# Designing a minibinder against a bacterial peroxiredoxin

The target is a bacterial peroxiredoxin: MKLAILVHKGPDEAVVSSVIGVAKTARAKGHDVNIFAMAPGVMNLARDDFTSLIDDGVNITVCEHNRSQYMAPGNVEGVKYGSQYDLAIYAHDCDRFISFT

The starting binder is: QLNKDQAIAKSMAIMFDPDVEVFMMFPKKDGIYLVVVYKDGTVEYIKMDKNGNVKAKVGRAPKSFKKDNLDSLEKLAEEAEKLF

A model of the two together, with the target as the first chain:
Amino acid sequence: MKLAILVHKGPDEAVVSSVIGVAKTARAKGHDVNIFAMAPGVMNLARDDFTSLIDDGVNITVCEHNRSQYMAPGNVEGVKYGSQYDLAIYAHDCDRFISFT
Amino acid sequence: QLNKDQAIAKSMAIMFDPDVEVFMMFPKKDGIYLVVVYKDGTVEYIKMDKNGNVKAKVGRAPKSFKKDNLDSLEKLAEEAEKLF
Repeated sequence: MKLAILVHKGPDEAVVSSVIGVAKTARAKGHDVNIFAMAPGVMNLARDDFTSLIDDGVNITVCEHNRSQYMAPGNVEGVKYGSQYDLAIYAHDCDRFISFT
Repeated sequence: QLNKDQAIAKSMAIMFDPDVEVFMMFPKKDGIYLVVVYKDGTVEYIKMDKNGNVKAKVGRAPKSFKKDNLDSLEKLAEEAEKLF
């Protein structure tokens, strides 16, 4: 199953822990997980538990425009620095589109 | 896939609603479903069928619902399919 998860809340929001929990559970079940982060969610690149999802096999893409705007880390290994075009692709190709608000 | 594009556009509007806690969109053979969980425990189930008809039903999140649990979210998806 392909999951697309949208994150638009920053690292100080409790909801980010919910995103991490769902992503880890989905990977443990063998699902493909694509996370797209956009403002202010790009700041989660500074959260080690968020970026460690890459080691679990989660694909993380961030909006590069927002990354620059919020001065989030620009060279995290394994992260795709993309755009809303990538979000549209993930949302279109997924079996589940999930957003934590 | 016009129906999926319309559902994605609706999802974008829902994600900026401050009363929404989490939402999920998923396609099925008979249409596209949305499940919207509100912070007060209300759940809105939406089906957009192949003909462009939109149906909505309102319920309550079960006491066991946990937004950080994929199985809880999947249970709401199953409920949505039963309602329509």

Nothing here is measured in an assay: all structures and effects on binding are computed predictions.

## Strand 1, helix 2 and the loop before it

What do the binder mutations V20T, V22R, L70F and E74D mean for target engagement? In the starting parent, V20 grazes target T101, V22 rests on target F100, L70 lies against target L3, V22 and A26, and E74 forms a salt bridge with target R96.

Much weaker engagement is predicted. F70 reaches additional target residues and D74 keeps the salt bridge, but binder E21 loses its backbone hydrogen bond with target T101. The long arginine may disturb the edge of strand 1.

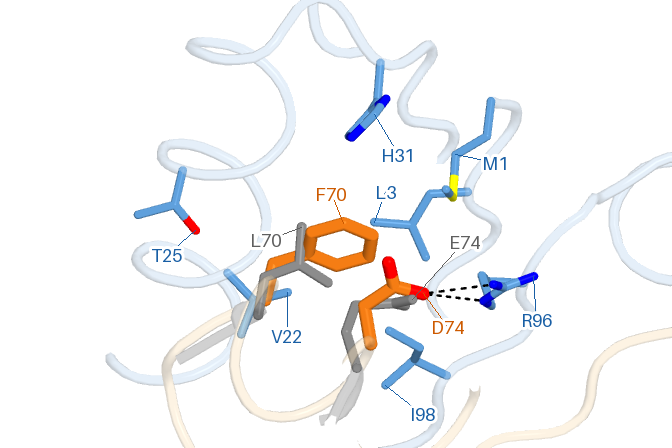
L70F and E74D, with old side chains gray, new ones orange and target residues, including L3, H31 and R96, blue. The close-ups each come from a single predicted structure, whose polar contacts are dashed; the discussion ignores those that don't recur across predictions.

Is it true that K4Y, K67Q, D68E and L70N would cost binding? Binder K4 hydrogen-bonds to the backbone of target H92 and C94, K67 skims the surface, D68 leans on target S18, and L70 covers the target's hydrophobic L3 patch.

Probably true, and by a lot: no reliable bound arrangement emerges. Polar asparagine plausibly suits that patch poorly, though losing K4 could also matter.

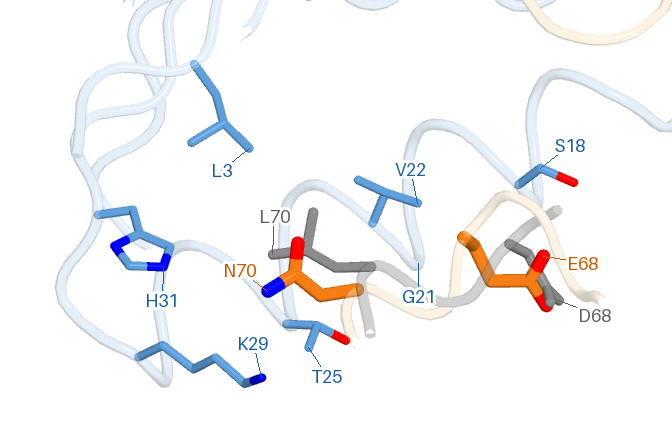
L70N and D68E, overlaid on the parent's pose, near target L3, S18 and V22.

Are V22H and F26N worth making? These strand 1 residues lie against target F100 and R96, respectively.

Probably not; binding is predicted to fall sharply. The mutant cannot be placed confidently on the target, so its contacts are unknown. Both mutations replace nonpolar side chains that may help seat the strand.

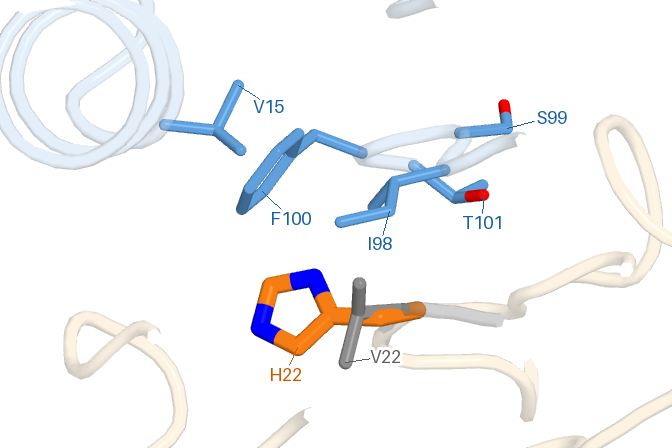
V22H beside target I98, F100 and T101.

How do F23R and K67P rate? Binder F23 packs against target F97 and S99 and pairs with the S99 backbone, while K67 brushes target S18, V22 and F100.

Beneficial, by prediction, and this mutant becomes the parent. R23 keeps the pairing and hydrogen-bonds to target T101. Binder D68 and L70 gain backbone hydrogen bonds to target V22 and T25. Proline may stiffen the loop in a useful shape, but either mutation could be responsible.

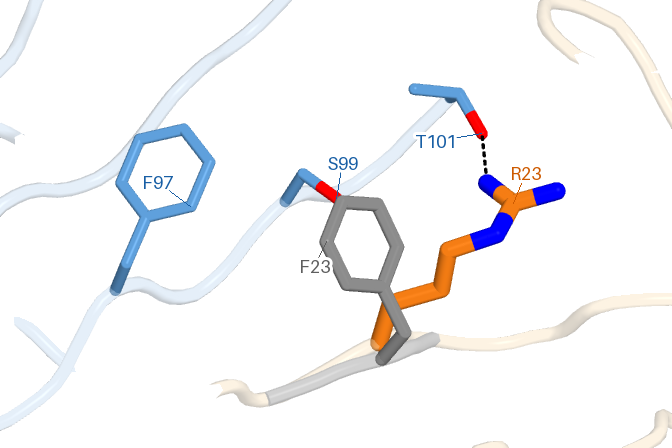
F23R with target F97, S99 and T101.

What's the verdict on E74D and A77Q? In helix 2, E74 pairs with the charge of target R96, which A77 only just reaches.

Unfavourable, with far weaker predicted binding. D74 retains the salt bridge and Q77 adds a hydrogen bond to R96, yet binder L70 slips off target V22. Reaching R96 with a shorter acid may shift the helix.

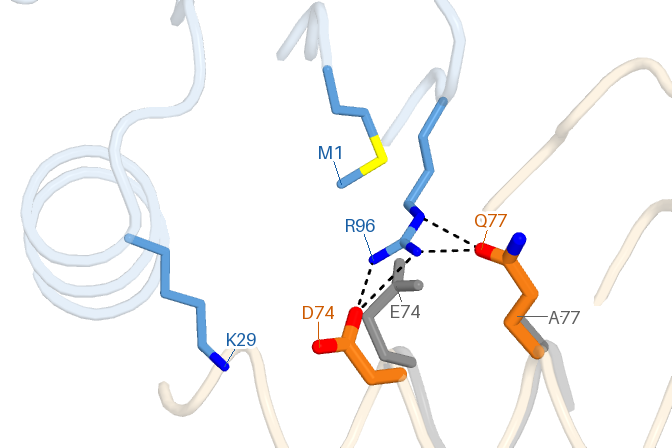
E74D and A77Q near target M1, K29 and R96.

What happens to engagement with R23M, F26R, N69H and L73F? Binder R23 bonds to target S99 and T101, F26 rests on target R96, N69 grazes target V22 and T25, and L73 contacts target V22 and I98.

Little change is predicted, and the parent stays. M23 preserves the backbone pairing, F73 extends to target F100, and R26 lies against target R96 despite their like charges. Extra packing may offset the repulsion.

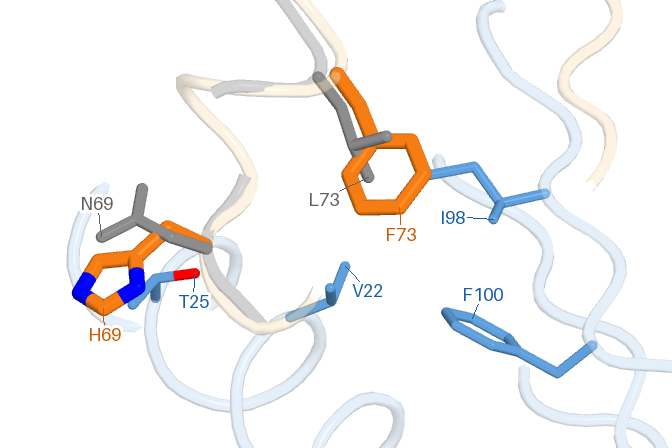
L73F and N69H with target V22, T25, I98 and F100.

Would R23F and P67A cost the binder some binding? The R23 side chain hydrogen-bonds to target T101, and P67 sits lightly by target S18, V22 and F100.

Yes, a loss is predicted. F23 recovers its packing on target F97 and S99, but the backbone bonds to target V22 and T25 disappear. The aromatic ring, a more flexible loop, or both may alter how the binder sits.

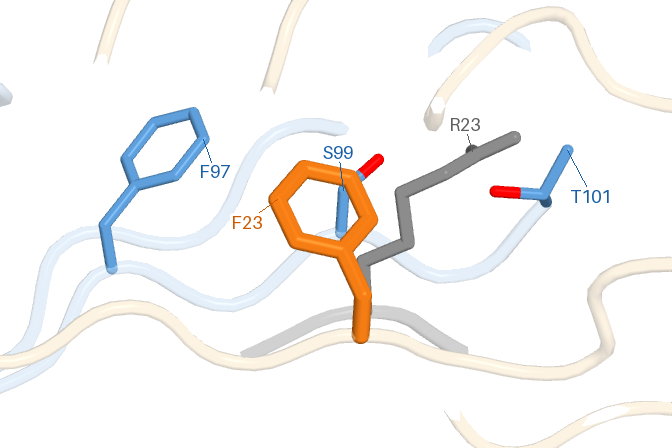
R23F beside target F97, S99 and T101.

Is it worth combining V20N, R23Y, P27R and N69Y? Binder R23 bonds to target S99 and T101. The others make only glancing contact: V20 with target T101, P27 with target C94 and D95, and N69 with target V22 and T25.

Probably not, as predicted binding drops. N20 bonds to target T101, Y23 packs against target F97 and S99, and R27 bonds to the backbone of target A91, H92 and C94. These added contacts do not explain the decline.

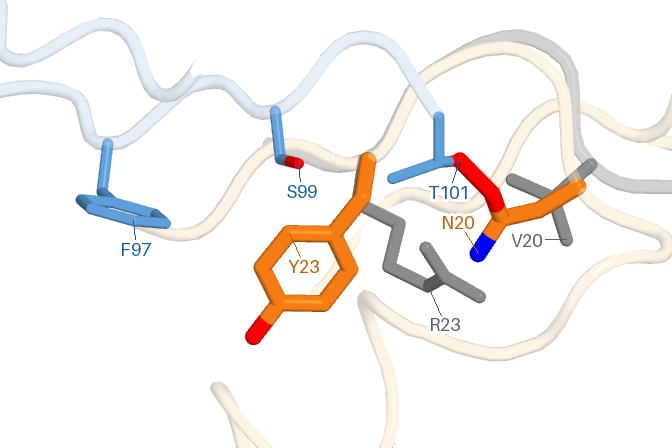
R23Y and V20N with target F97, S99 and T101.

## Helix 1 and the binder's sheet

How should L2M, I8Y, M15A and A56S be rated? In the parent, M15 brushes target T101, and the other three have no lasting contact with the target.

Most likely beneficial: predicted binding improves, and all four mutations pass into the new parent. Y8 settles against target L87 and A91, while the other positions gain no contacts. A broad ring covering this nonpolar surface is a plausible cause, although I8Y is not tested alone.

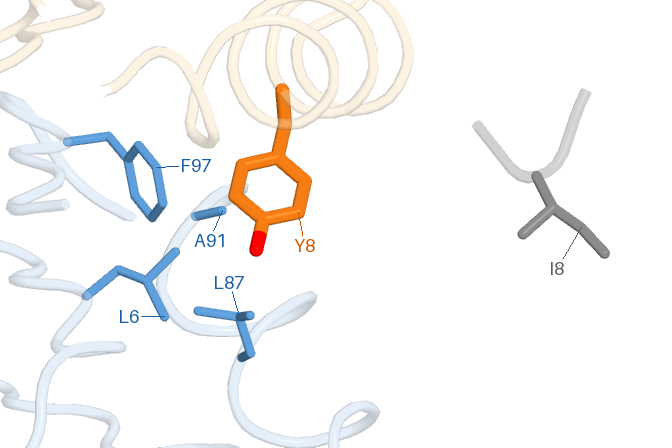
I8Y near target L6, L87, A91 and F97, with the old binder overlaid on the new pose.

What is the verdict on R23F and L34D? Binder R23 now holds only its backbone pairing with target S99, and L34, in strand 2, makes no steady target contact.

Unfavourable; weaker binding is expected. F23 again packs against target F97 and S99, and the backbone bonds to target V22 and T25 again vanish, this time with P67 present. That casts suspicion on the ring, though a charge at position 34 could also unsettle the fold.

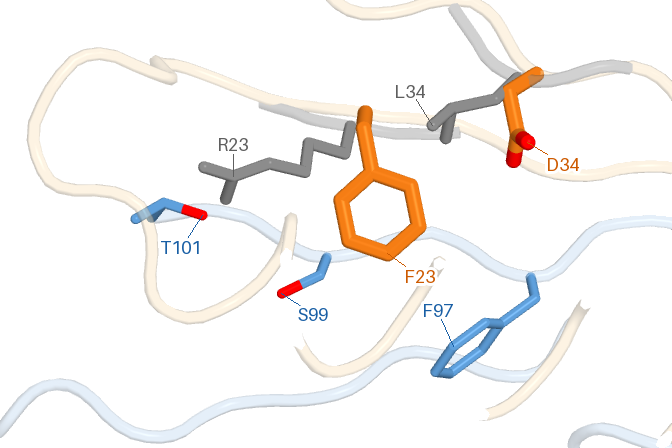
R23F and L34D, shown with target F97, S99 and T101.

What consequence do N3S and A7F have for engagement? Neither N3, just before helix 1, nor A7, within it, touches the target consistently.

Engagement is predicted to weaken. The new side chains also stay off the target, and binder F16 loses contact with target H8. Any effect is presumably indirect.

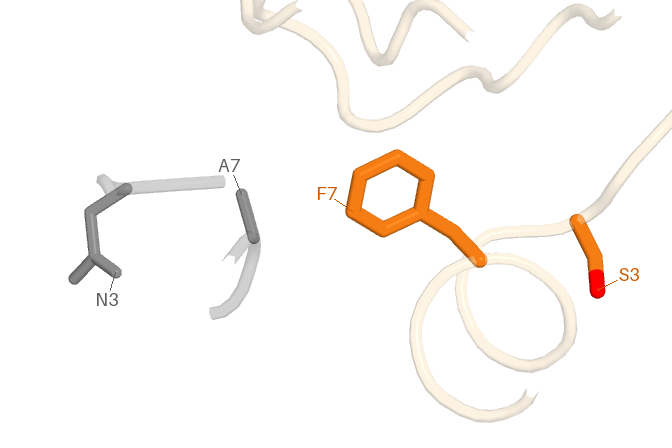
N3S and A7F, with the old binder overlaid on the new pose and no target residue near enough to draw.

## Helix 2 and the interface loops

True or false: would E21D, L73V, E74M and A77M sacrifice binding? Binder E21 skims target V15, F100 and T101, L73 contacts target V22 and I98, and E74 forms a salt bridge with target R96, which A77 grazes.

True, and the predicted loss is large. D21 bonds to target T101 and both methionines lie against target R96, but the salt bridge is gone and V73 scarcely reaches target I98. Helix 2 probably misses both the charge pairing and the larger side chain at 73.

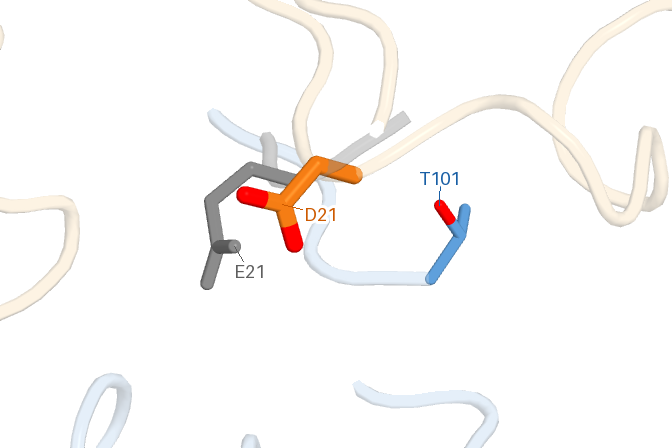
E21D beside target T101.

Would V20Y, V22M, P67L and D68T pay off? The backbone of binder V20 bonds to target T101, and binder V22 rests on target F100. P67 makes light contact, while D68 leans on target S18 and bonds to the target's V22 backbone.

Probably not; computed binding falls steeply. Y20 packs against target T101, M22 adds target I98, L67 meets target S18 and F100, and T68 keeps the old contacts. Nothing in these contacts accounts for the loss.

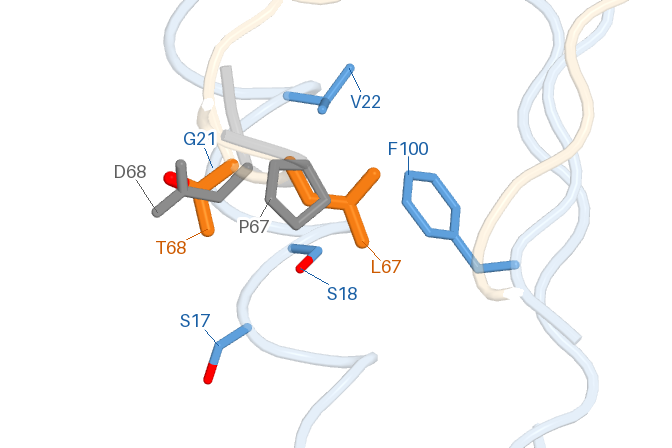
D68T and P67L near target S18, V22 and F100.

How do M24W, D68Y, D71Y and L73V rate as changes to binding? Binder M24 lies on target R96 and I98, D68 on target S18, and L73 on target V22 and I98. D71 forms a salt bridge with target K29.

Very harmful, by prediction, with no dependable bound structure. The bulky rings may crowd the interface, while the acid facing target K29 is removed and position 73 is shortened.

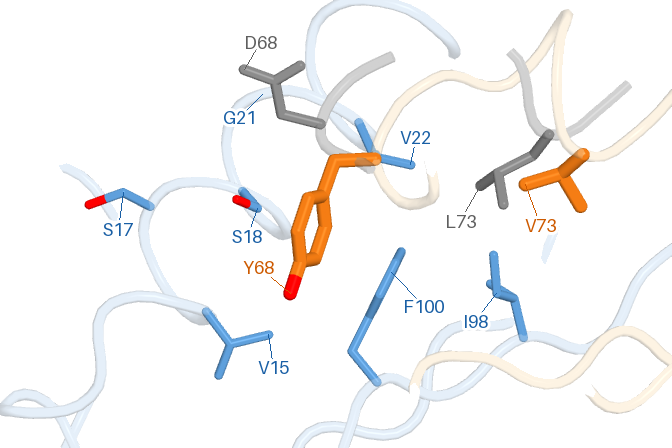
D68Y and L73V with target S18, V22, I98 and F100.

What's the call on F16I, P67D, D68E and L70F? Binder F16 touches target H8, P67 and D68 sit by target S18 and V22, and L70 covers target L3, V22 and A26.

Neutral: predicted binding is about the same, and the parent is kept. I16 and E68 still contact target H8 and S18, though D67 leaves the surface and the backbone bond to target V22 is lost. F70 trades target V22 for M1 and H31, and its wider reach may compensate.

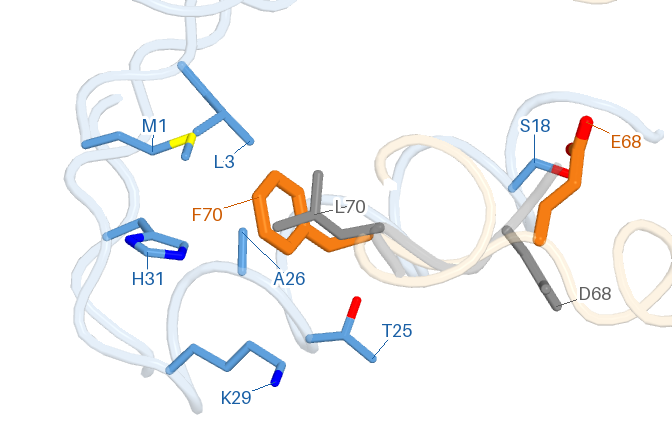
L70F and D68E near target M1, L3, S18 and H31.

## Helix 1, strand 1 and their neighbours

How does engagement respond to K4S, F26N, D68Y and L70F? Binder K4 bonds to the backbone of target H92 and C94, F26 rests on target R96, D68 meets target S18 and V22, and L70 occupies the target's L3 patch.

It is expected to be far weaker. N26 hydrogen-bonds to R96 and F70 packs widely, but S4 loses contact and Y68 lacks the bond to target V22. Because the previous mutant tolerates F70, the other mutations are likelier culprits.

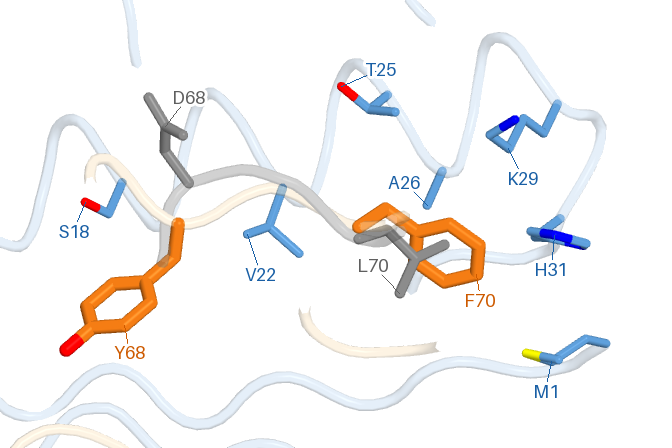
L70F and D68Y with target M1, S18, T25 and H31.

Is it true that I14K and E21L would reduce binding? I14, in helix 1, has no regular target contact, and E21, in strand 1, skims target V15, F100 and T101.

True, according to the prediction. K14 just reaches target T101 and L21 remains loosely placed, so the contacts offer no clear explanation.

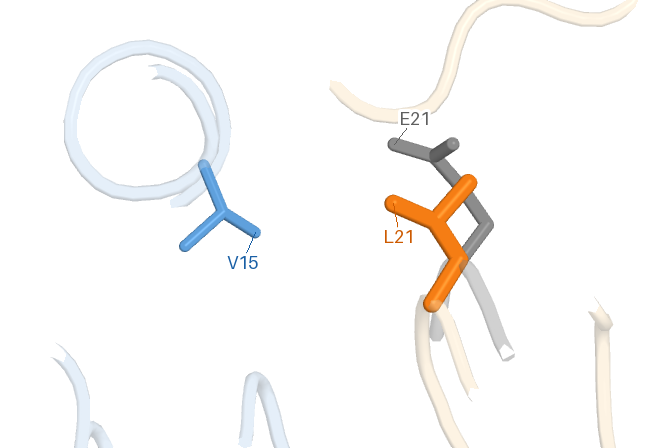
E21L beside target V15.

## The whole interface

The best design carries F23R and K67P together with L2M, I8Y, M15A and A56S. Its interface is modelled with confidence, and it is predicted to bind far better than the starting binder.

Its sequence is: QMNKDQAYAKSMAIAFDPDVEVRMMFPKKDGIYLVVVYKDGTVEYIKMDKNGNVKSKVGRAPKSFKPDNLDSLEKLAEEAEKLF

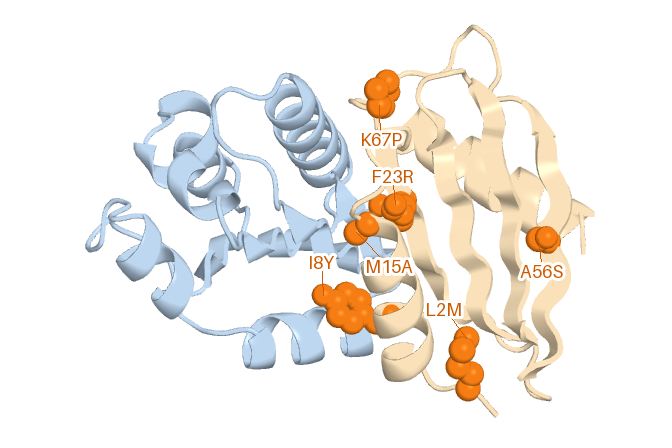
The final complex, with the target pale blue, the binder pale orange and side chains that differ from the start as orange spheres.

The predictions favour a binder whose strand 1 pairs with the backbone of target S99 and F97 through positions 23 and 25. Nonpolar binder residues V22, M24, M25 and F26 cover the target from R96 to F100. Position 23 does best with arginine and seems to accept methionine.

On helix 1, the favoured design uses lysine at 4 to reach the backbone of target H92 and C94, and tyrosine at 8 to cover target L87 and A91. After a loop bearing P67 and D68, helix 2 presents leucine at 70 and 73 to the hydrophobic surface around target L3, V22 and I98, where phenylalanine also appears tolerable. Binder D71 and E74 complement target K29 and R96.

Since every mutant combines mutations, the warnings are inferences. The predictions disfavour aromatic rings at 23 and 68, larger residues at 22, asparagine at 26 or 70, valine at 73, and replacing K4 or E74. Extra contacts alone are a poor guide, as several mutants gain them and still lose predicted binding.